A tryptophan on one of the target's strands, pressed against an isoleucine and a phenylalanine of the binder, is the landmark of this aromatic-rich site. The target is dihydrodipicolinate reductase from Pseudomonadota, or possibly one domain of it, and the binder is a nanobody. Nothing here was measured: structures and outcomes alike are computed predictions.

Target sequence: MRRIALAAMMMPAMAFAESWLPLTGDEVRSALEARTLIYDNGARQEFLPSGRTLYSAGEDSWGYWRVEGDRYCSTWPPSDLWACYALERSGDKLRFVGASGDVIQGVYAE

Starting nanobody: QVQLVESGGGLVQPGGSLRLSCAASGFTVSTSIMTWVRQAPGKGPEWIATIEFFGGKYYADSTKGRFTISRDNAKNTLYLQMTSLKPEDTALYYCARVLRGEDSEEYYIYRGPGTQVTVSS

Modelled complex:
């Protein structure tokens, strides 16, 4: 009488690269307008339909935001220069990608 | 309490380089708008460079291409790398933290005592 032991086959955990999809201009606006993000560094940012934006990290700082082409742009007085970032999505995550490859990643607060 | 302390100034020849440091305490550099300003004797303050919340960098035309702002979040420190220095870069250099209120055109500026840069002609 042969006993066959059923070994549980533990499949190795497969690591998949995260897939980040760039957003277009209308998608950038829809992703941000009237929304609040929490960033990996713990800061929060709210994007008002008026074009105002509030950055909060213990203390508040107000600026302005807009969509130019397929990019999110912001300016923070007293500076009148605008910084622009591509916006990408992966599932529930958003990230802002600068021209130099700098990345700020966050999730929705709600 | 908020404190900013600049260092790394000194005397250099034209064409030389210096790296300025700004050690911060009482707040977090990586979640603040940080700037470098210089003031030559008898002149008003001149804005040199800013790094904003996402790490975007801006430079005054007078120093663009020669000066680089950066930060080290682990050390809570702001830097200004200066190259191709000219006699007209001679000034007191200081860093500042800038905040803006919700309904105010006023900015809250915290700055250090500065570090002297002298470029001999």
């Amino acid at each position: 009488m042969r006993r066959i032991a059923l070994a549980a086959m533990m499949m190795p955990a497969m690591a998949f690269a995260e897939s980040w999809l760039p957003l277009t201009g209308d998608e950038v606006r829809s992703a941000l307008e009237a929304r609040t993000l929490i960033y990996d560094n713990g800061a929060r940012q709210e994007f008002l339909p008026s074009g105002r934006t509030l950055y909060s990290a213990g203390e508040d700082s107000w600026g302005y935001w807009r969509v130019e082409g397929d990019r999110y742009c912001s300016t923070w007085p007293p500076s009148d220069l605008w910084a622009c970032y591509a916006l990408e999505r992966s599932g529930d995550k958003l990230r802002f990608v600068g021209a130099s490859g700098d990345v700020i990643q966050g999730v929705y607060a709600e | 309490q908020v404190q900013l302390v600049e260092s790394g100034g000194g005397l250099v020849q034209p064409g030389g380089s210096l790296r300025l440091s700004c050690a911060a305490s009482g707040f977090t550099v990586s979640t603040s708008i940080m700037t470098w300003v210089r003031q030559a004797p008898g002149k008003g303050p001149e804005w040199i460079a800013t790094i904003e919340f996402f790490g975007g960098k801006y430079y005054a035309d007078s120093t663009k291409g020669r000066f680089t702002i950066s930060r080290d979040n682990a050390k809570n420190t702001l830097y200004l790398q200066m190259t191709s220095l000219k006699p007209e870069d001679t000034a007191l250099y200081y860093c500042a933290r800038v905040l803006r209120g919700e309904d105010s055109e006023e900015y809250y500026i915290y700055r250090g005592p500065g570090t002297q840069v002298t470029v001999s002609s």

Numbering runs sequentially along each chain, without an antibody scheme. Target residues are always marked as such, and all others are the binder's. Each candidate is built from the template, the best design so far, and replaces it only if predicted to be better.

Q: What does Y58→M do in CDR2?

A: It is predicted to destabilize the complex. Tyrosine lies against target L81, W82 and A83 and hydrogen-bonds to the backbone of that alanine. Methionine, lacking both ring and hydroxyl, keeps only target L81. The backbone hydrogen bond from G56 to target Y85 also disappears.

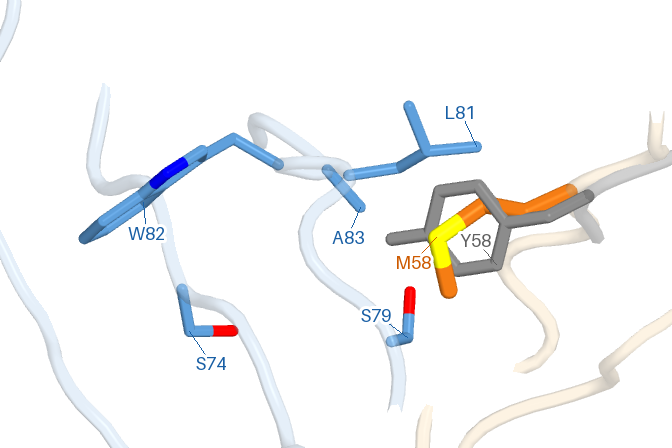
Y58→M near target L81, W82 and A83, with the old side chain gray, the new one orange and target residues blue. Here and below, any dashes link polar atoms that lie close in one sampled model; the text follows the consensus of the predictions, so the two can differ.

Q: How does S30→Y fare in CDR1?

A: Predicted stability is about the same, so the template stays. Serine only grazes target N41, while tyrosine rests against it, but the fuller contact brings no evident benefit.

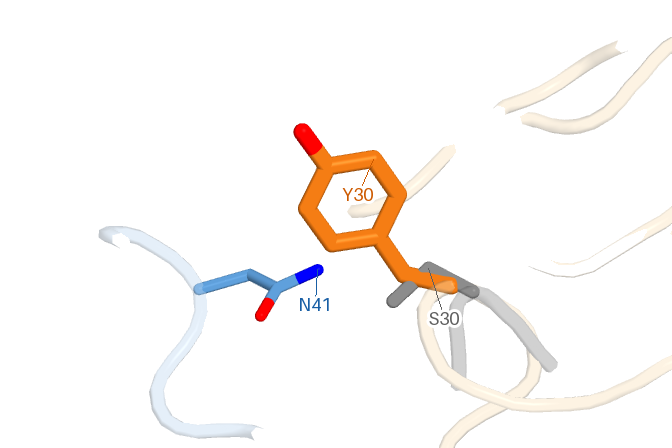
S30→Y beside target N41.

Q: What follows from F54→V in CDR2?

A: This change is predicted to destabilize the complex greatly. Phenylalanine sits among target Y39, Y72, Y85, F96 and I104, and with valine the binder cannot be placed reliably. Valine is probably too short to fill this hydrophobic pocket.

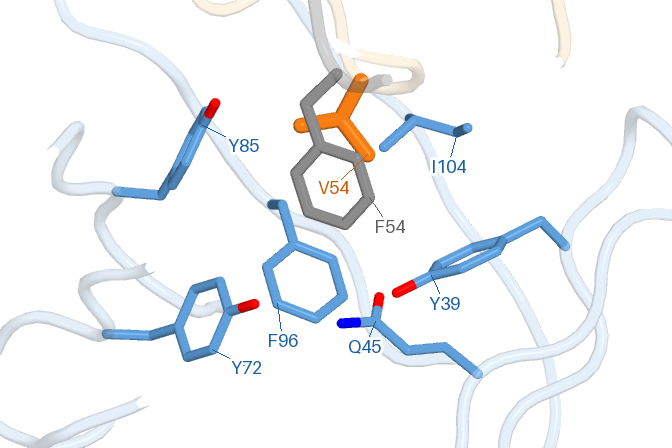
F54→V among target Y39, Y72, Y85, F96 and I104.

Q: What about F53→N/R97→W, spanning CDR2 and CDR3?

A: Together they are predicted to destabilize the complex severely. In the template, F53 meets target Y55, S61 and W76, and R97 forms a salt bridge with target E59. The candidate has no dependable binding geometry, and the blame cannot be divided between its changes.

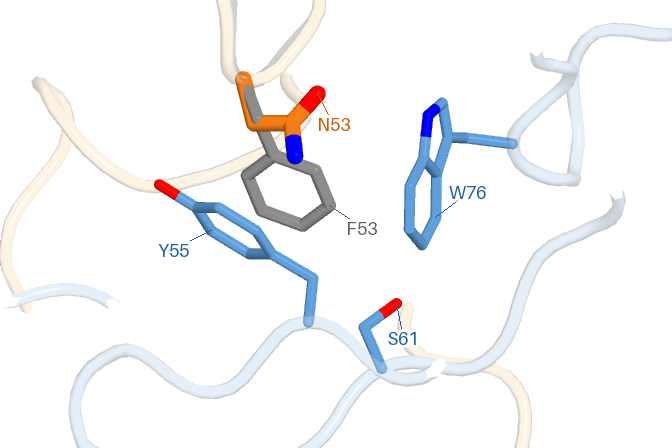
F53→N with target Y55, S61 and W76.

Q: What does R97→G do by itself?

A: It is predicted to destabilize the complex strongly. Glycine makes no lasting contact with the target, so the charge pairing with target E59 is gone. Arginine may also help support the shape of CDR3.

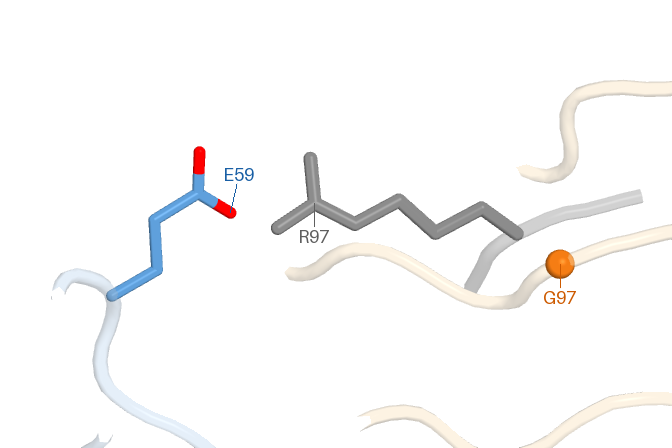
R97→G near target E59.

Q: How does F54→E fare?

A: Glutamate is predicted to destabilize the complex sharply, leaving the binder's placement uncertain. Burying a charge among the target's aromatic rings is probably costly. Like the valine result, this suggests that the pocket needs a large nonpolar group.

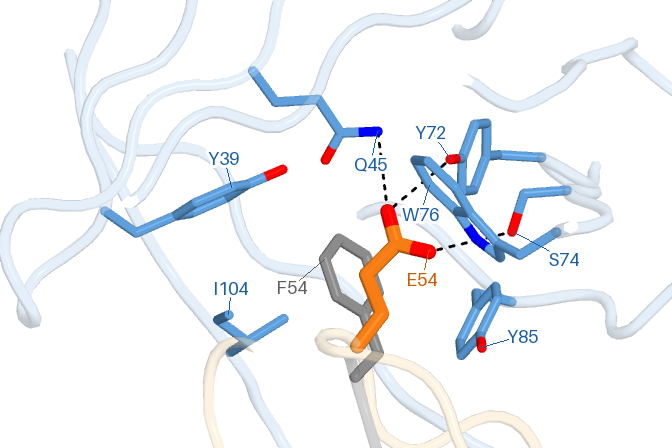
F54→E among target Y39, Y72, W76, Y85 and I104.

Q: What happens with G56→L in CDR2?

A: The change is predicted to destabilize the complex. Leucine reaches target A83, but glycine's backbone hydrogen bond to target Y85 is lost, as is the bond from Y58 to target A83. A side chain this bulky may push the loop out of position.

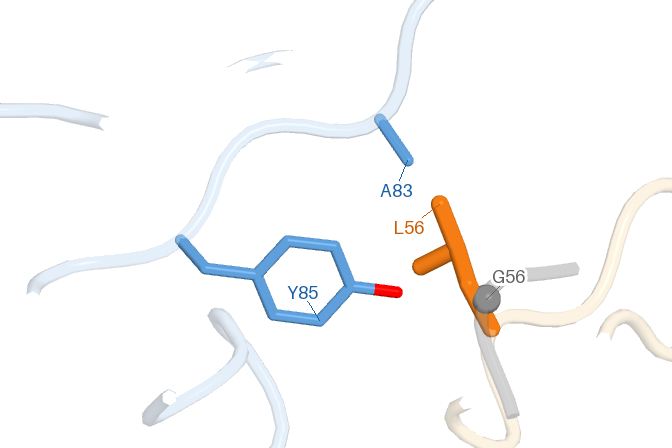
G56→L beside target A83 and Y85.

Q: What does R100→L do in CDR3?

A: It is predicted to stabilize the complex, and this candidate becomes the template. Arginine lay against target W62 and P77. Leucine contacts target S61, W76 and P77, and its backbone hydrogen-bonds to that of target W62. Removing the broad guanidinium group may let the loop settle closer. The gain comes even though the salt bridge from R97 to target E59 drops out.

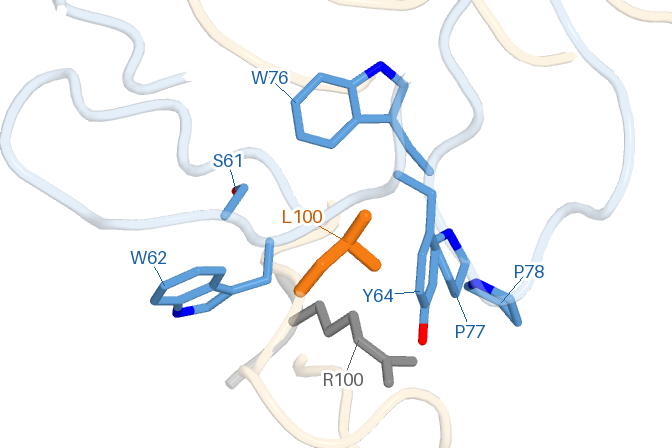
R100→L with target S61, W62, W76 and P77.

Q: And G56→A?

A: Alanine is predicted to stabilize the complex and is carried forward. It only brushes target A83 and Y85, giving up glycine's hydrogen bond. Y58 also loses its bond to target A83, and F54 its contact with target Y72. In exchange, E52 gains packing and a hydrogen bond with target W76, and the L100 backbone bonds to target S61. A methyl group may allow a small, useful shift where leucine is too large.

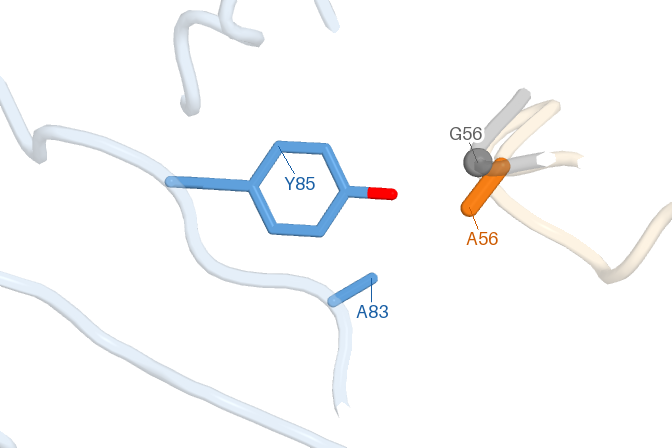
G56→A beside target A83 and Y85.

Q: What comes of S30→G/L100→K, in CDR1 and CDR3?

A: The pair is predicted to stabilize the complex, and both changes enter the template. Serine skimmed target N41 and Y55, and glycine skims only the former. Lysine keeps the backbone bonds to target S61 and W62 and still lies against target W62 and P77, but loses leucine's packing with target S61 and W76. These contacts do not explain the gain, and neither change can take sole credit.

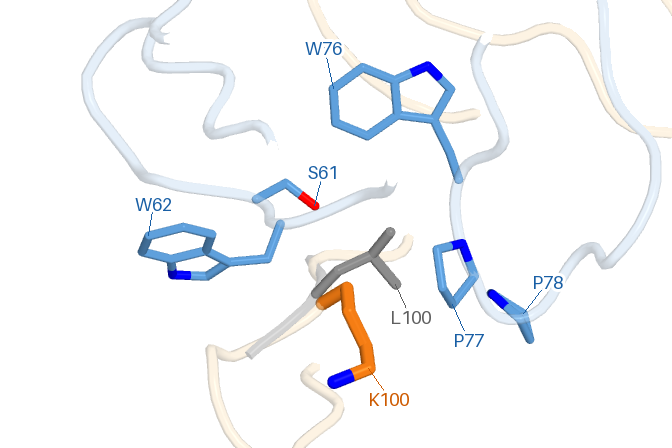
L100→K with target S61, W62, W76 and P77.

Q: How does F53→W/E102→Y fare, in CDR2 and CDR3?

A: This combination is predicted to destabilize the complex greatly. Tryptophan keeps target Y55 and W76, loses target S61 and reaches target Y39 and Q45. Tyrosine retains glutamate's backbone bond to target R52 and contact with target W62, and adds packing against that arginine. Broader contact is not enough. Crowding at position 53 or the loss of charge at 102 could be responsible.

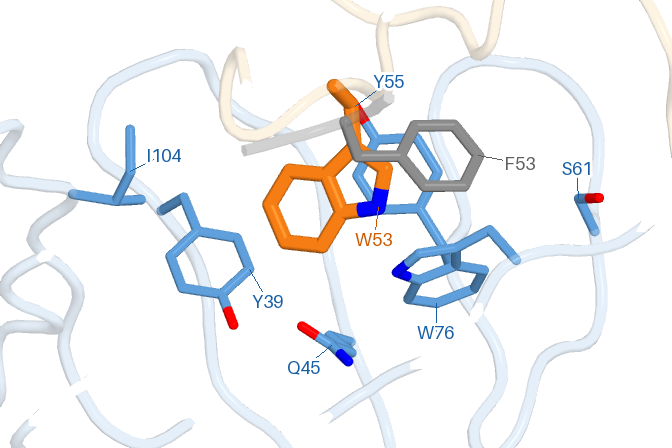
F53→W among target Y39, Q45, Y55, S61 and W76.

Q: What about G101→D in CDR3?

A: Aspartate is predicted to destabilize the complex strongly. Both residues make only glancing contact with target W62, though E52 loses its packing against target W76. The local contacts explain little, and the loop may need a backbone shape that glycine adopts more easily.

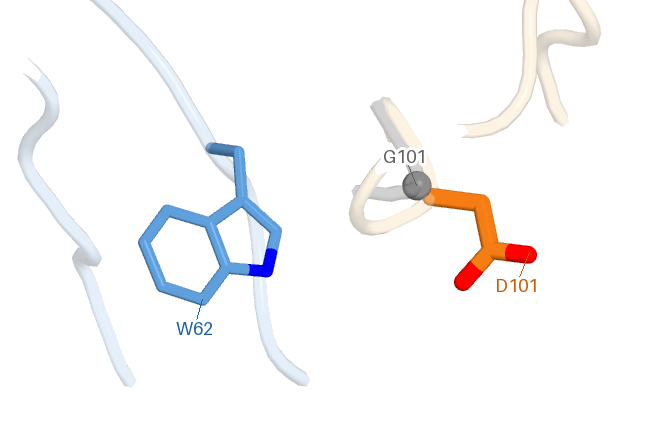
G101→D near target W62.

Q: What does I109→E do, further along CDR3?

A: It is predicted to destabilize the complex severely. Neither residue touches the target consistently, yet E52 loses packing with target W76, L99 parts from target E59, and K100 loses its bond to target S61. The effect seems indirect, perhaps because isoleucine braces the loop.

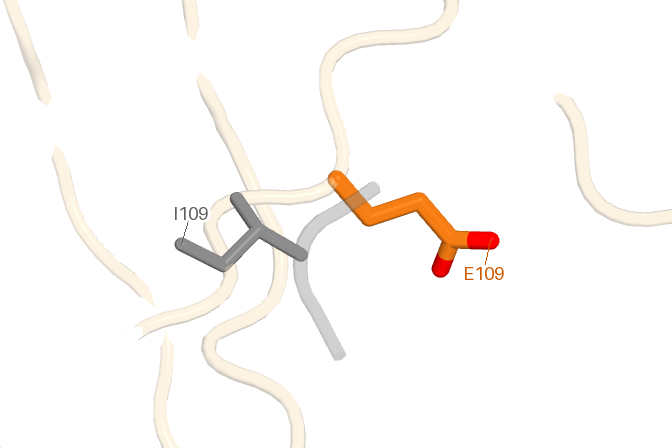
I109→E, with no target residue close enough to be drawn.

Q: What follows from T28→S/L99→Y, in CDR1 and CDR3?

A: These changes are predicted to destabilize the complex. Position 28 has no stable target contact before or after. Tyrosine keeps leucine's contact with target E59 and adds a hydrogen bond to it, while neighbouring K100 stops resting against target W62. This candidate alone cannot separate the two changes.

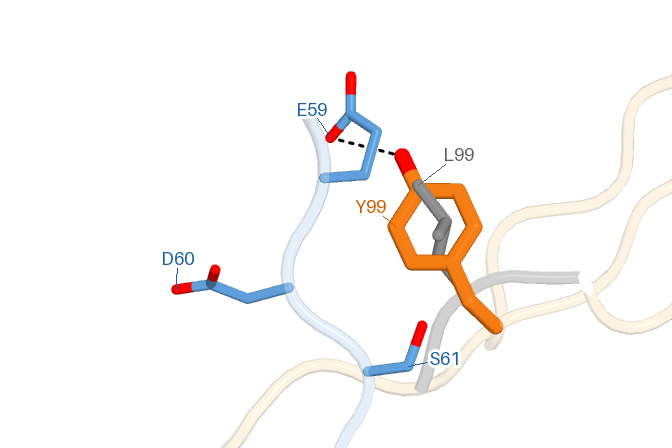
L99→Y near target E59, D60 and S61.

Q: How does F53→L fare?

A: Leucine is predicted to destabilize the complex sharply. It still meets target Y55 and W76 but no longer reaches target S61, and E52 loses its packing with target W76. Hydrophobicity alone seems insufficient, and the variants tried here are consistent with a need for phenylalanine's size and flat shape.

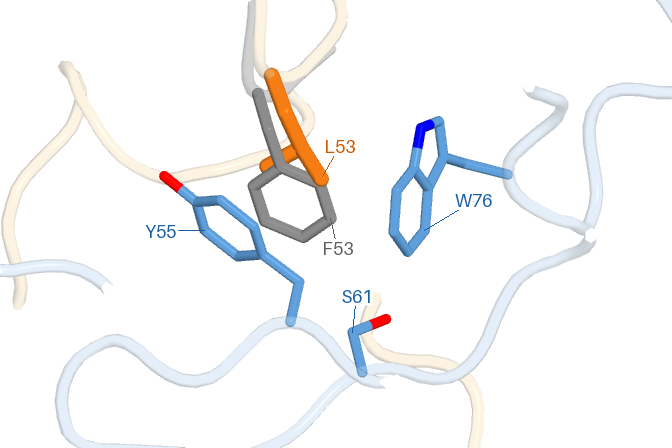
F53→L with target Y55, S61 and W76.

Q: What does L99→Y do alone?

A: By itself it is predicted to destabilize the complex, so the earlier loss does not require T28→S. The hydrogen bond to target E59 appears again, but K100 loses its bond to target S61 and its packing with target W62, and E52 slips off target W76. The larger ring may displace the adjoining backbone.

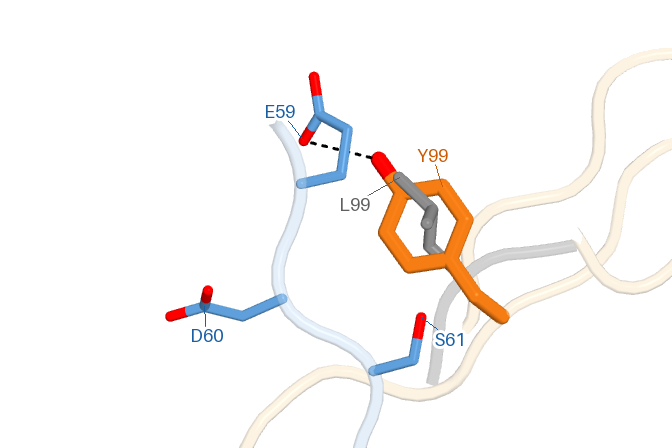
L99→Y beside target E59, D60 and S61.

Q: What happens with E102→D?

A: The change is predicted to destabilize the complex greatly. Glutamate lies against target W62 and bonds through its backbone to target R52. Aspartate loses that bond and hardly reaches the tryptophan, while K100 and E52 also shed contacts. Since the charge is unchanged, side-chain length probably matters.

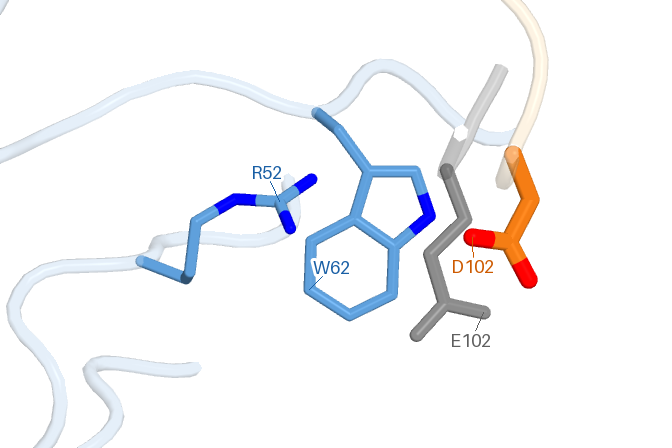
E102→D with target R52 and W62.

The best design overall carries S30→G/G56→A/R100→K. Relative to the start, this set is predicted to stabilize the complex greatly, and its interface is modelled with confidence, including a restored salt bridge from R97 to target E59.

Final nanobody: QVQLVESGGGLVQPGGSLRLSCAASGFTVGTSIMTWVRQAPGKGPEWIATIEFFGAKYYADSTKGRFTISRDNAKNTLYLQMTSLKPEDTALYYCARVLKGEDSEEYYIYRGPGTQVTVSS

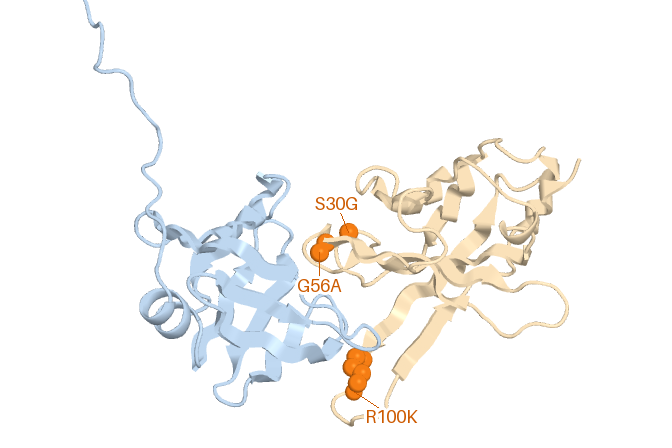
The whole final complex, with the target pale blue, the binder pale orange and side chains that differ from the start as orange spheres.

For this target, the predictions favor phenylalanines at CDR2 positions 53 and 54, the first against target Y55, S61 and W76 and the second among target Y39, Y85, F96 and I104. Nearby, E52 hydrogen-bonds to target Y85, a small alanine is preferred at 56, and tyrosine does better than methionine at 58.

In CDR3 they favor arginine at 97 and leucine at 99, both facing target E59, and glutamate at 102 against target W62. Position 100 does well with leucine or, alongside G30, lysine, each of which lets its backbone pair with that of target W62. G101 and I109 appear worth keeping despite little direct contact.

The predictions disfavor shrinking either phenylalanine, placing leucine's bulk at 56 or tyrosine's at 99, shortening 97 or 102, and introducing acids at 54, 101 or 109. A new contact is not expected to help if it unsettles those around it.